# Reading a nanobody interface through its mutations

The target is a STAS/SEC14 domain-containing protein from Archangiaceae.

Target sequence: MEDALWPLLTVRFGAGLSGETFDAYLDWRTEWLQRCEPHVSIIDARAVPIRVAPYRQRYIDWLREHECALREWMIGSAYVLNSPEGHMLASLIRHGASLHTPFVVTPTLPDAARWAAEQFQERGLGEAARRVRAHYALPTS

Starting nanobody, numbered sequentially along the chain: QLQLVESGGGLVQAGGSMRLSCAASRNIAFMYVGWHRQAPGKQRELVAKILYERTIYADSVKGRFTISRDNTKNTVYLQMNSLKVEDTAVYYCAAYRYSRGEEYWGQGTQVTVSS

Structure prediction before any mutation:
Amino acid sequence: MEDALWPLLTVRFGAGLSGETFDAYLDWRTEWLQRCEPHVSIIDARAVPIRVAPYRQRYIDWLREHECALREWMIGSAYVLNSPEGHMLASLIRHGASLHTPFVVTPTLPDAARWAAEQFQERGLGEAARRVRAHYALPTS
Amino acid sequence: QLQLVESGGGLVQAGGSMRLSCAASRNIAFMYVGWHRQAPGKQRELVAKILYERTIYADSVKGRFTISRDNTKNTVYLQMNSLKVEDTAVYYCAAYRYSRGEEYWGQGTQVTVSS
Repeated sequence: MEDALWPLLTVRFGAGLSGETFDAYLDWRTEWLQRCEPHVSIIDARAVPIRVAPYRQRYIDWLREHECALREWMIGSAYVLNSPEGHMLASLIRHGASLHTPFVVTPTLPDAARWAAEQFQERGLGEAARRVRAHYALPTS
Repeated sequence: QLQLVESGGGLVQAGGSMRLSCAASRNIAFMYVGWHRQAPGKQRELVAKILYERTIYADSVKGRFTISRDNTKNTVYLQMNSLKVEDTAVYYCAAYRYSRGEEYWGQGTQVTVSS
């Protein structure tokens, strides 16, 4: 759970994913969401086995519970996934939660960060875009 | 089902230091845990909270108070330095699982800062 580049939030799920660590992620997301500030979320789930999507329904339920706040404050979300099964899972989550905010699936974390910087720039958050590009060593033009 | 017990409160002179402890009856390593305070006639306010290594402080206490925890003891601490009379309040420990709509509160401990 990385928030040093706020208004960018990044999480990378790995082999240590459990019910407890997923609940901690949702609580962290809830804390940032309650600040009522525009932001982008990156979720890197490349290391999560596809069969171990027991948290999918909890995530959908969380998204539905916070739908009004997410529509107001979450500029968009990027999922870092590099398999056809990952793309299917991301689609099921988006449609299950009925999200209307911008949503992308990218194969790498730098690709997700580039997209996030573009979202910030389109919303007039140029300083956030610059910081993200600098951190990930992305081209400025 | 989660019980929180505060200790360490009492009377201290302005400029002094005090450490509050919050002992939990179960593992709290994966929960937000924090301190709120309520002065007479005022609303309860957040003082500090912690999840893993991530801390949030009220502006009025930044640089003076430090929240920390020892997960081996299921205990969260609030180190209060450079205490001011306006820090006088009942201090409550709280633990949260927002994703499950759960809040747990201790009974509170009185902190009184004298001039």

Every structure and binding outcome here is a prediction, with no laboratory measurement behind it.

## 1. Positions 32 and 100

What happens with threonine in place of the binder's Tyr32 and lysine in place of Arg100? The pair is predicted to destabilize the complex severely, so the starting design remains the reference for comparison.

Tyr32 rests against target Asp27, Trp28 and Glu31, while Arg100 forms a salt bridge with target Asp23. The variant cannot be placed reliably. Lysine keeps the charge, making the lost ring a plausible cause, but either mutation could be responsible.

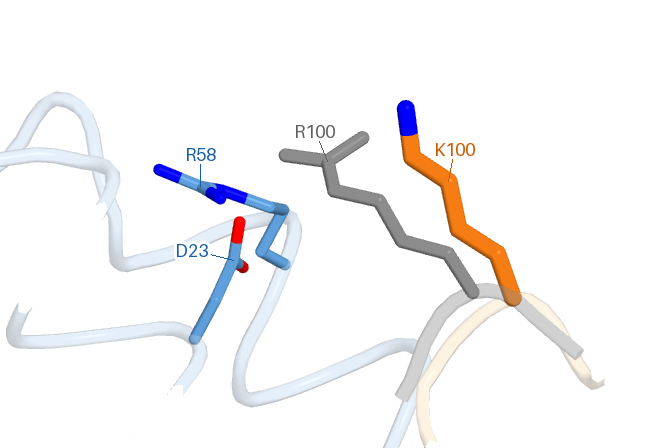
Lysine (orange) in place of Arg100 (gray) near target Asp23 and Arg58 (blue), with the variant laid onto the earlier pose. The close-ups each come from a single predicted structure, whose polar contacts are dashed; only those that persist from model to model count as bonds in the text.

## 2. Positions 54 and 99

How about serine in place of Arg54 and histidine in place of Ser99? The predicted effect is positive, and this variant becomes the reference.

Arg54 made a salt bridge with target Asp3 and a hydrogen bond to the backbone of target Met1; the small serine simply hydrogen-bonds to Asp3. His99 preserves the packing against target Leu26 and the backbone hydrogen bond to target Asp27. These contacts do not explain the gain.

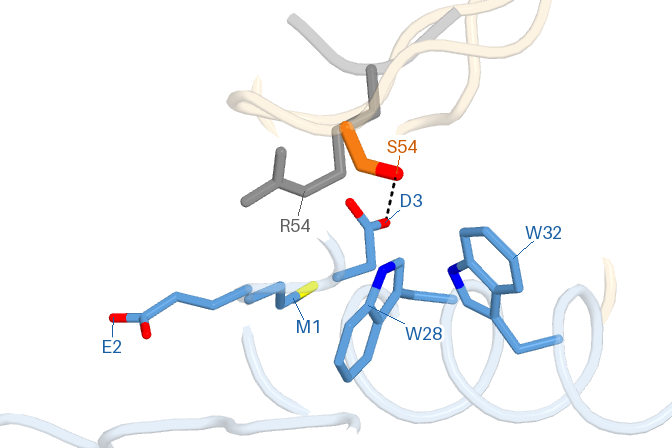
Serine in place of Arg54, near target Met1, Asp3 and Trp28.

## 3. Positions 53 and 56

What comes of tyrosine in place of both Glu53 and Ile56? This is predicted to diminish binding, and neither mutation is kept.

Position 53 makes no lasting contact with either side chain. Ile56 lay against target Glu31, whereas Tyr56 only grazes target Arg35, suggesting that the larger ring fits poorly.

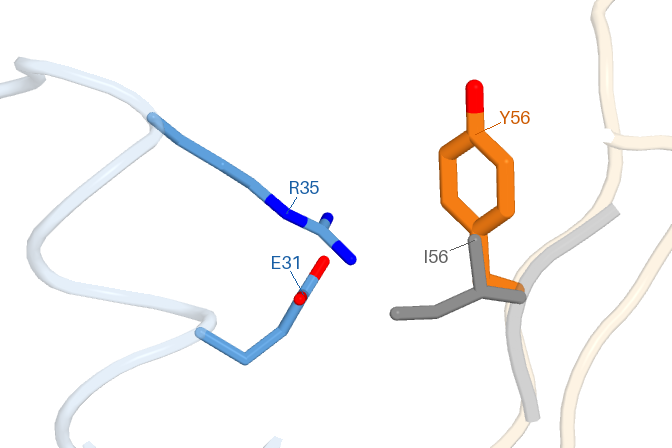
Tyrosine in place of Ile56, beside target Glu31 and Arg35.

## 4. Positions 30 and 98

Where does tyrosine in place of Phe30, with lysine in place of Tyr98, leave us? The pair is predicted to be harmless but no improvement, so the reference stands.

Either ring at position 30 meets target Glu20. Tyr98 pressed against target Asp27 and hydrogen-bonded to it through the backbone, while Lys98 merely brushes target Asp27 and Glu31. A positive charge near acidic residues does not guarantee a salt bridge.

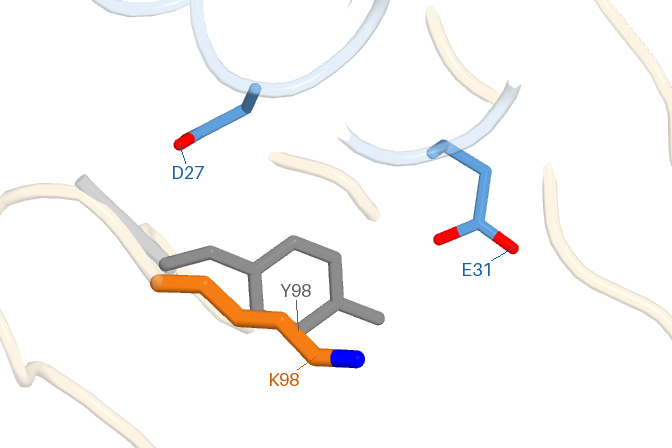
Lysine in place of Tyr98, with target Asp27 and Glu31.

## 5. Positions 30 and 54

What should we expect from leucine in place of Phe30 and threonine in place of Ser54? The predicted effect is strongly negative, and both are dropped.

Phe30 contacted target Glu20, and Ser54 hydrogen-bonded to target Asp3. No dependable arrangement emerges for the variant. Leucine lacks the flat ring and threonine's extra methyl may crowd its neighbours, though both explanations are conjecture.

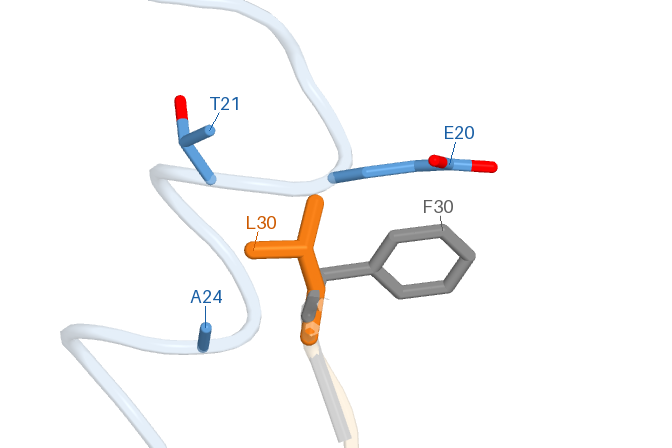
Leucine in place of Phe30, near target Glu20, Thr21 and Ala24.

## 6. Positions 51 and 99

How does the binder fare with methionine in place of Leu51 and phenylalanine in place of His99? The combination is predicted to be very harmful, leaving the reference unchanged.

Leu51 sat against target Ala24 and Trp28, and His99 engaged target Leu26 and Asp27. The new contacts are uncertain. Perhaps flexible methionine fits less neatly, or a nonpolar ring suits the acidic surroundings less well than histidine.

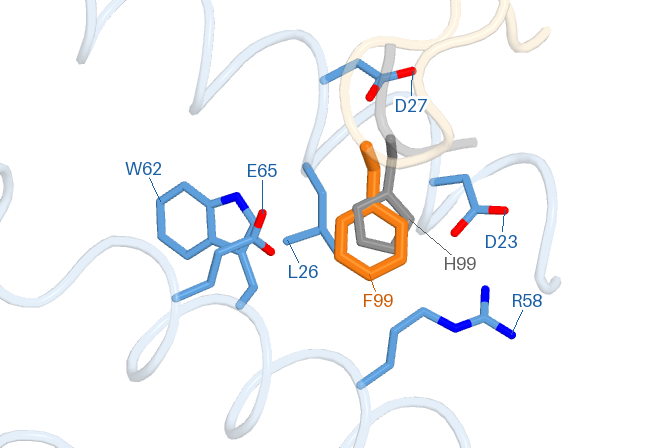
Phenylalanine in place of His99, among target Asp23, Leu26, Asp27 and Trp62.

## 7. Position 32

What does phenylalanine in place of Tyr32 do? It is predicted to stabilize the complex and joins the reference.

Both rings lie against target Asp27, Trp28 and Glu31, so this packing does not require the hydroxyl. The unchanged contacts leave the improvement itself unexplained.

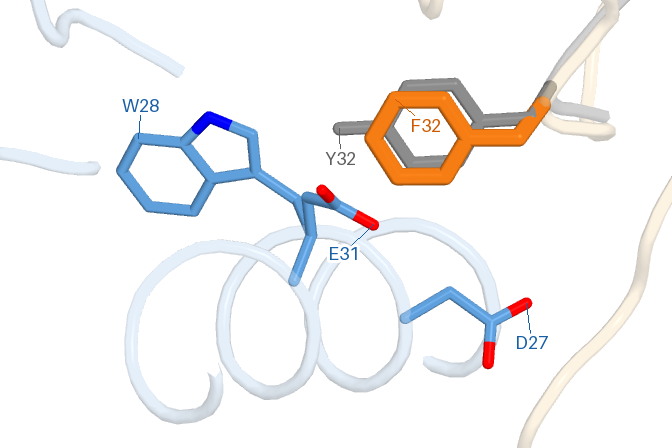
Phenylalanine in place of Tyr32, beside target Asp27, Trp28 and Glu31.

## 8. Position 32

And proline in place of Phe32? Predicted binding diminishes sharply, so phenylalanine stays.

The ring spanned target Asp27, Trp28 and Glu31, and the variant has no trustworthy placement. Proline probably cannot cover that surface, and it may also distort the binder's backbone.

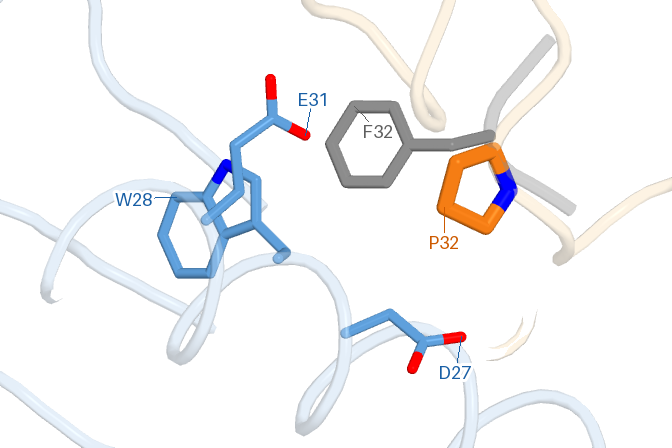
Proline in place of Phe32, with target Asp27, Trp28 and Glu31.

## 9. Positions 32 and 53

What follows from methionine in place of Phe32 and valine in place of Glu53? They are predicted to destabilize the complex greatly and are set aside.

How this variant would dock is unclear. Glu53 had no steady partner, so suspicion falls on losing the ring beside target Trp28, although valine could affect the shape of its own loop.

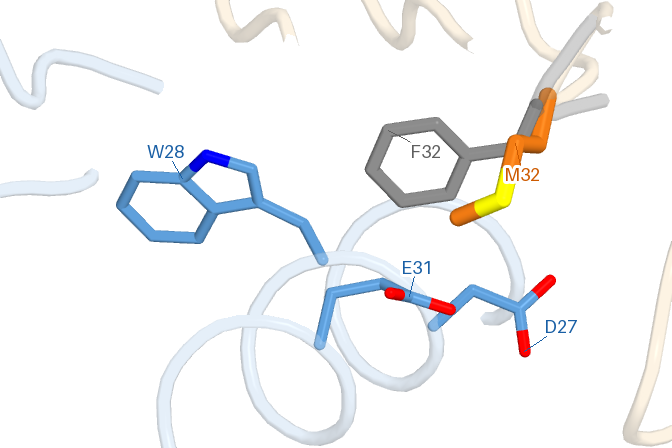
Methionine in place of Phe32, near target Asp27, Trp28 and Glu31.

## 10. Positions 30 and 54

What about arginine in place of Phe30 and isoleucine in place of Ser54? The predicted effect is heavily negative, and the reference holds.

In the reference, Phe30 touches target Glu20, while Ser54 hydrogen-bonds to target Asp3 and Trp28. Arginine could in principle pair with the glutamate, but no convincing complex appears. Isoleucine's side chain cannot form hydrogen bonds, which may contribute.

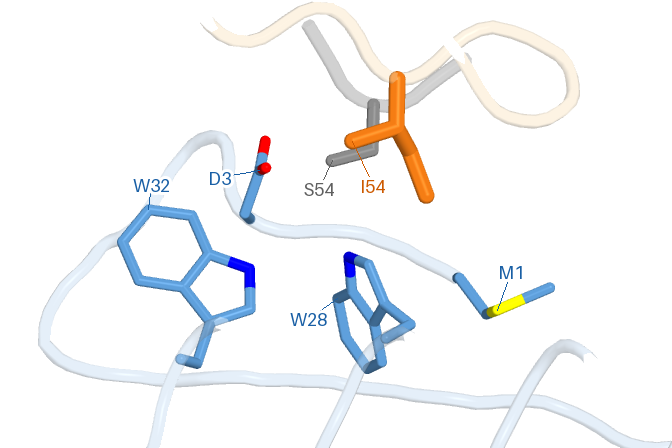
Isoleucine in place of Ser54, near target Met1, Asp3 and Trp28.

## 11. Positions 56 and 96

How do leucine in place of Ile56 and alanine in place of Tyr96 play out? Together they are predicted to be highly harmful, and neither carries forward.

Ile56 nestled against target Glu31 and Trp32, while Tyr96 only skimmed target Asp27. With the variant's position unresolved, we can only infer that branching matters at 56, or that Tyr96 supports the binder's own loop.

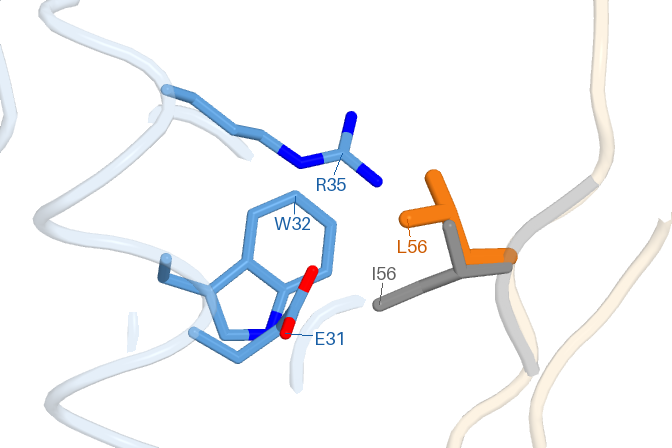
Leucine in place of Ile56, overlaid on the earlier pose beside target Glu31, Trp32 and Arg35.

## 12. Positions 56 and 100

What results from threonine in place of Ile56 and lysine in place of Arg100? The pair is predicted to diminish binding greatly and is discarded.

Again the model settles on no clear arrangement. Threonine offers less nonpolar surface to target Glu31 and Trp32, and lysine may not reproduce arginine's salt bridge with target Asp23. Both variants containing Lys100 fare badly, but neither isolates it.

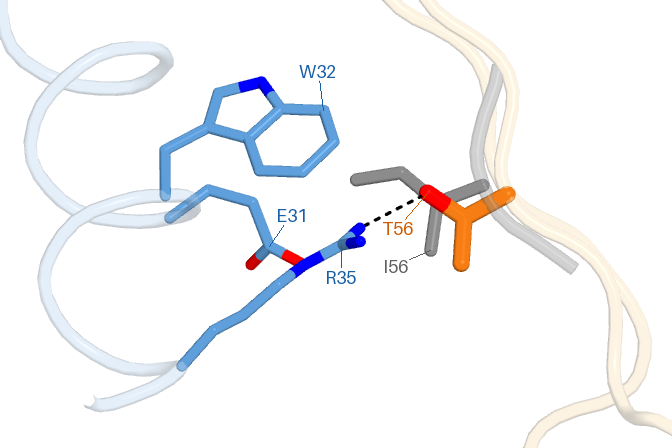
Threonine in place of Ile56, with target Glu31, Trp32 and Arg35.

## 13. Positions 52 and 98

What changes with phenylalanine in place of Tyr52 and leucine in place of Tyr98? These mutations are predicted to boost binding, and both enter the reference.

Phe52 keeps the contacts with target Met1 and Ala24. Leu98 gives up a hydrogen bond to target Glu31 but still lies along target Asp27, Thr30 and Glu31, its backbone bonded to Asp27. Nearby, binder Phe30 gains contact with target Thr21, and binder Leu51 with target Met1. Packing may matter more here than the hydroxyls, though the credit cannot be divided.

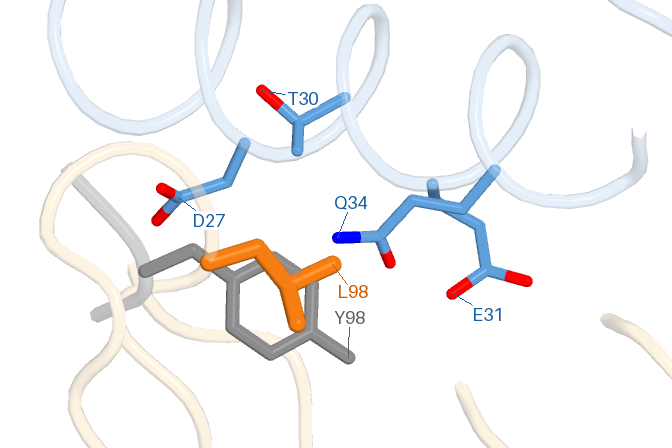
Leucine in place of Tyr98, beside target Asp27, Thr30 and Glu31.

## 14. Positions 32 and 52

What if we put methionine in place of Phe32 and tyrosine in place of Phe52? The predicted effect is negative, so both phenylalanines remain.

Met32 reaches target Glu31 but loses the ring's contacts with target Asp27 and Trp28. Tyr52 still meets target Met1 and Ala24. That points toward position 32 without excluding a cost at 52.

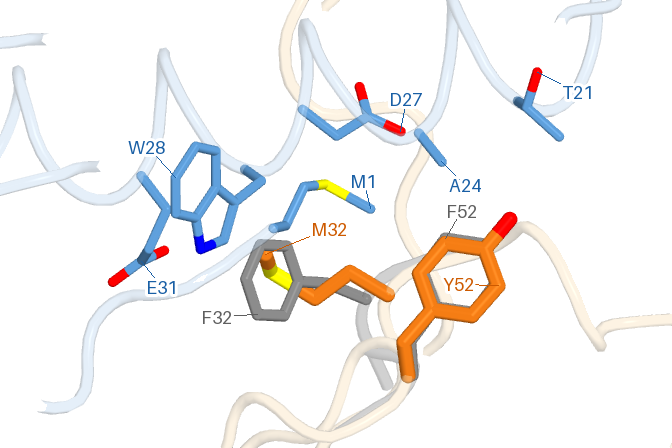
Methionine in place of Phe32 and tyrosine in place of Phe52, with target Met1, Ala24, Asp27, Trp28 and Glu31.

## 15. Position 32

How does tyrosine in place of Phe32 behave in this background? It is predicted to be harmless, scarcely differing from the reference, which is retained.

The ring still covers target Asp27, Trp28 and Glu31. Elsewhere, binder Ser54 gains a hydrogen bond to target Trp28, and binder His99 loses touch with target Leu26. Phenylalanine's earlier advantage seems to depend on the surrounding sequence.

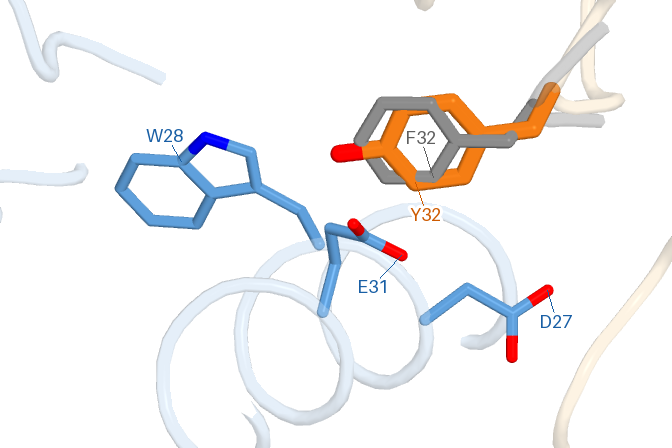
Tyrosine in place of Phe32, near target Asp27, Trp28 and Glu31.

## 16. Positions 51 and 54

What is the effect of valine in place of both Leu51 and Ser54? It is predicted to destabilize the complex badly, and neither valine is adopted.

Leu51 reached target Met1 and Ala24, and Ser54 hydrogen-bonded to target Asp3. The variant cannot be positioned with confidence. Valine may be too short at the first site, and it lacks a hydroxyl for the second.

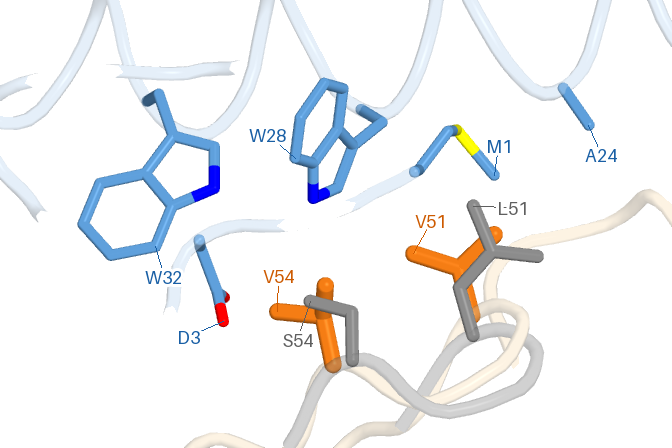
Valine in place of Leu51 and Ser54, with target Met1, Asp3, Ala24 and Trp28.

## What this target wants

The best design is variant 13: QLQLVESGGGLVQAGGSMRLSCAASRNIAFMFVGWHRQAPGKQRELVAKILFESTIYADSVKGRFTISRDNTKNTVYLQMNSLKVEDTAVYYCAAYRLHRGEEYWGQGTQVTVSS

It carries Phe32, Phe52, Ser54, Leu98 and His99, and is predicted to bind far better than the start, with moderate confidence in the modelled interface.

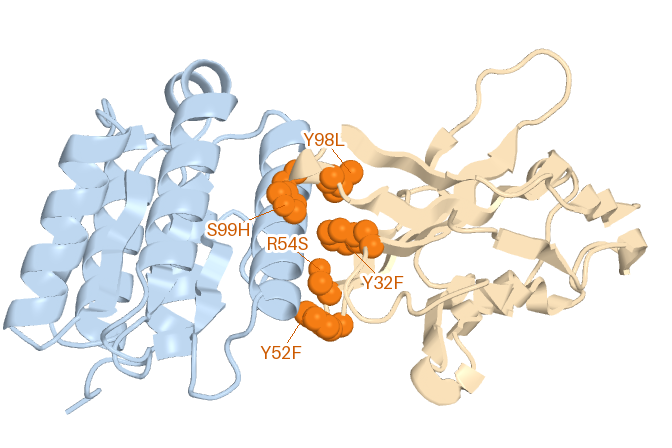
The whole final complex, with the target pale blue, the binder pale orange and side chains that differ from the start as orange spheres.

The predictions favor a binder that combines nonpolar packing with positive charges along the target's acidic helix. Binder Lys49 pairs with target Glu31, Arg97 with target Asp23 and Asp27, and Arg100 with target Asp23, although Lys49 and Arg97 are never varied. Leu98 and His99 hold target Asp27 through their backbones, and in the final model the histidine adds hydrogen bonds to target Asp23 and Asp27.

The clearest predicted preference is an aromatic ring at binder position 32, against target Asp27, Trp28 and Glu31. The models also favor rings at 30 and 52, leucine at 51, isoleucine at 56, and a small hydrogen-bonding serine at 54 facing target Asp3.

They disfavor proline or methionine at 32, nonaromatic residues at 30, the beta-branched threonine, valine and isoleucine at 54, phenylalanine at 99, lysine at 100, and the tested replacements for Leu51 and Ile56. Of these, only proline is tested alone, so the other cautions are less certain.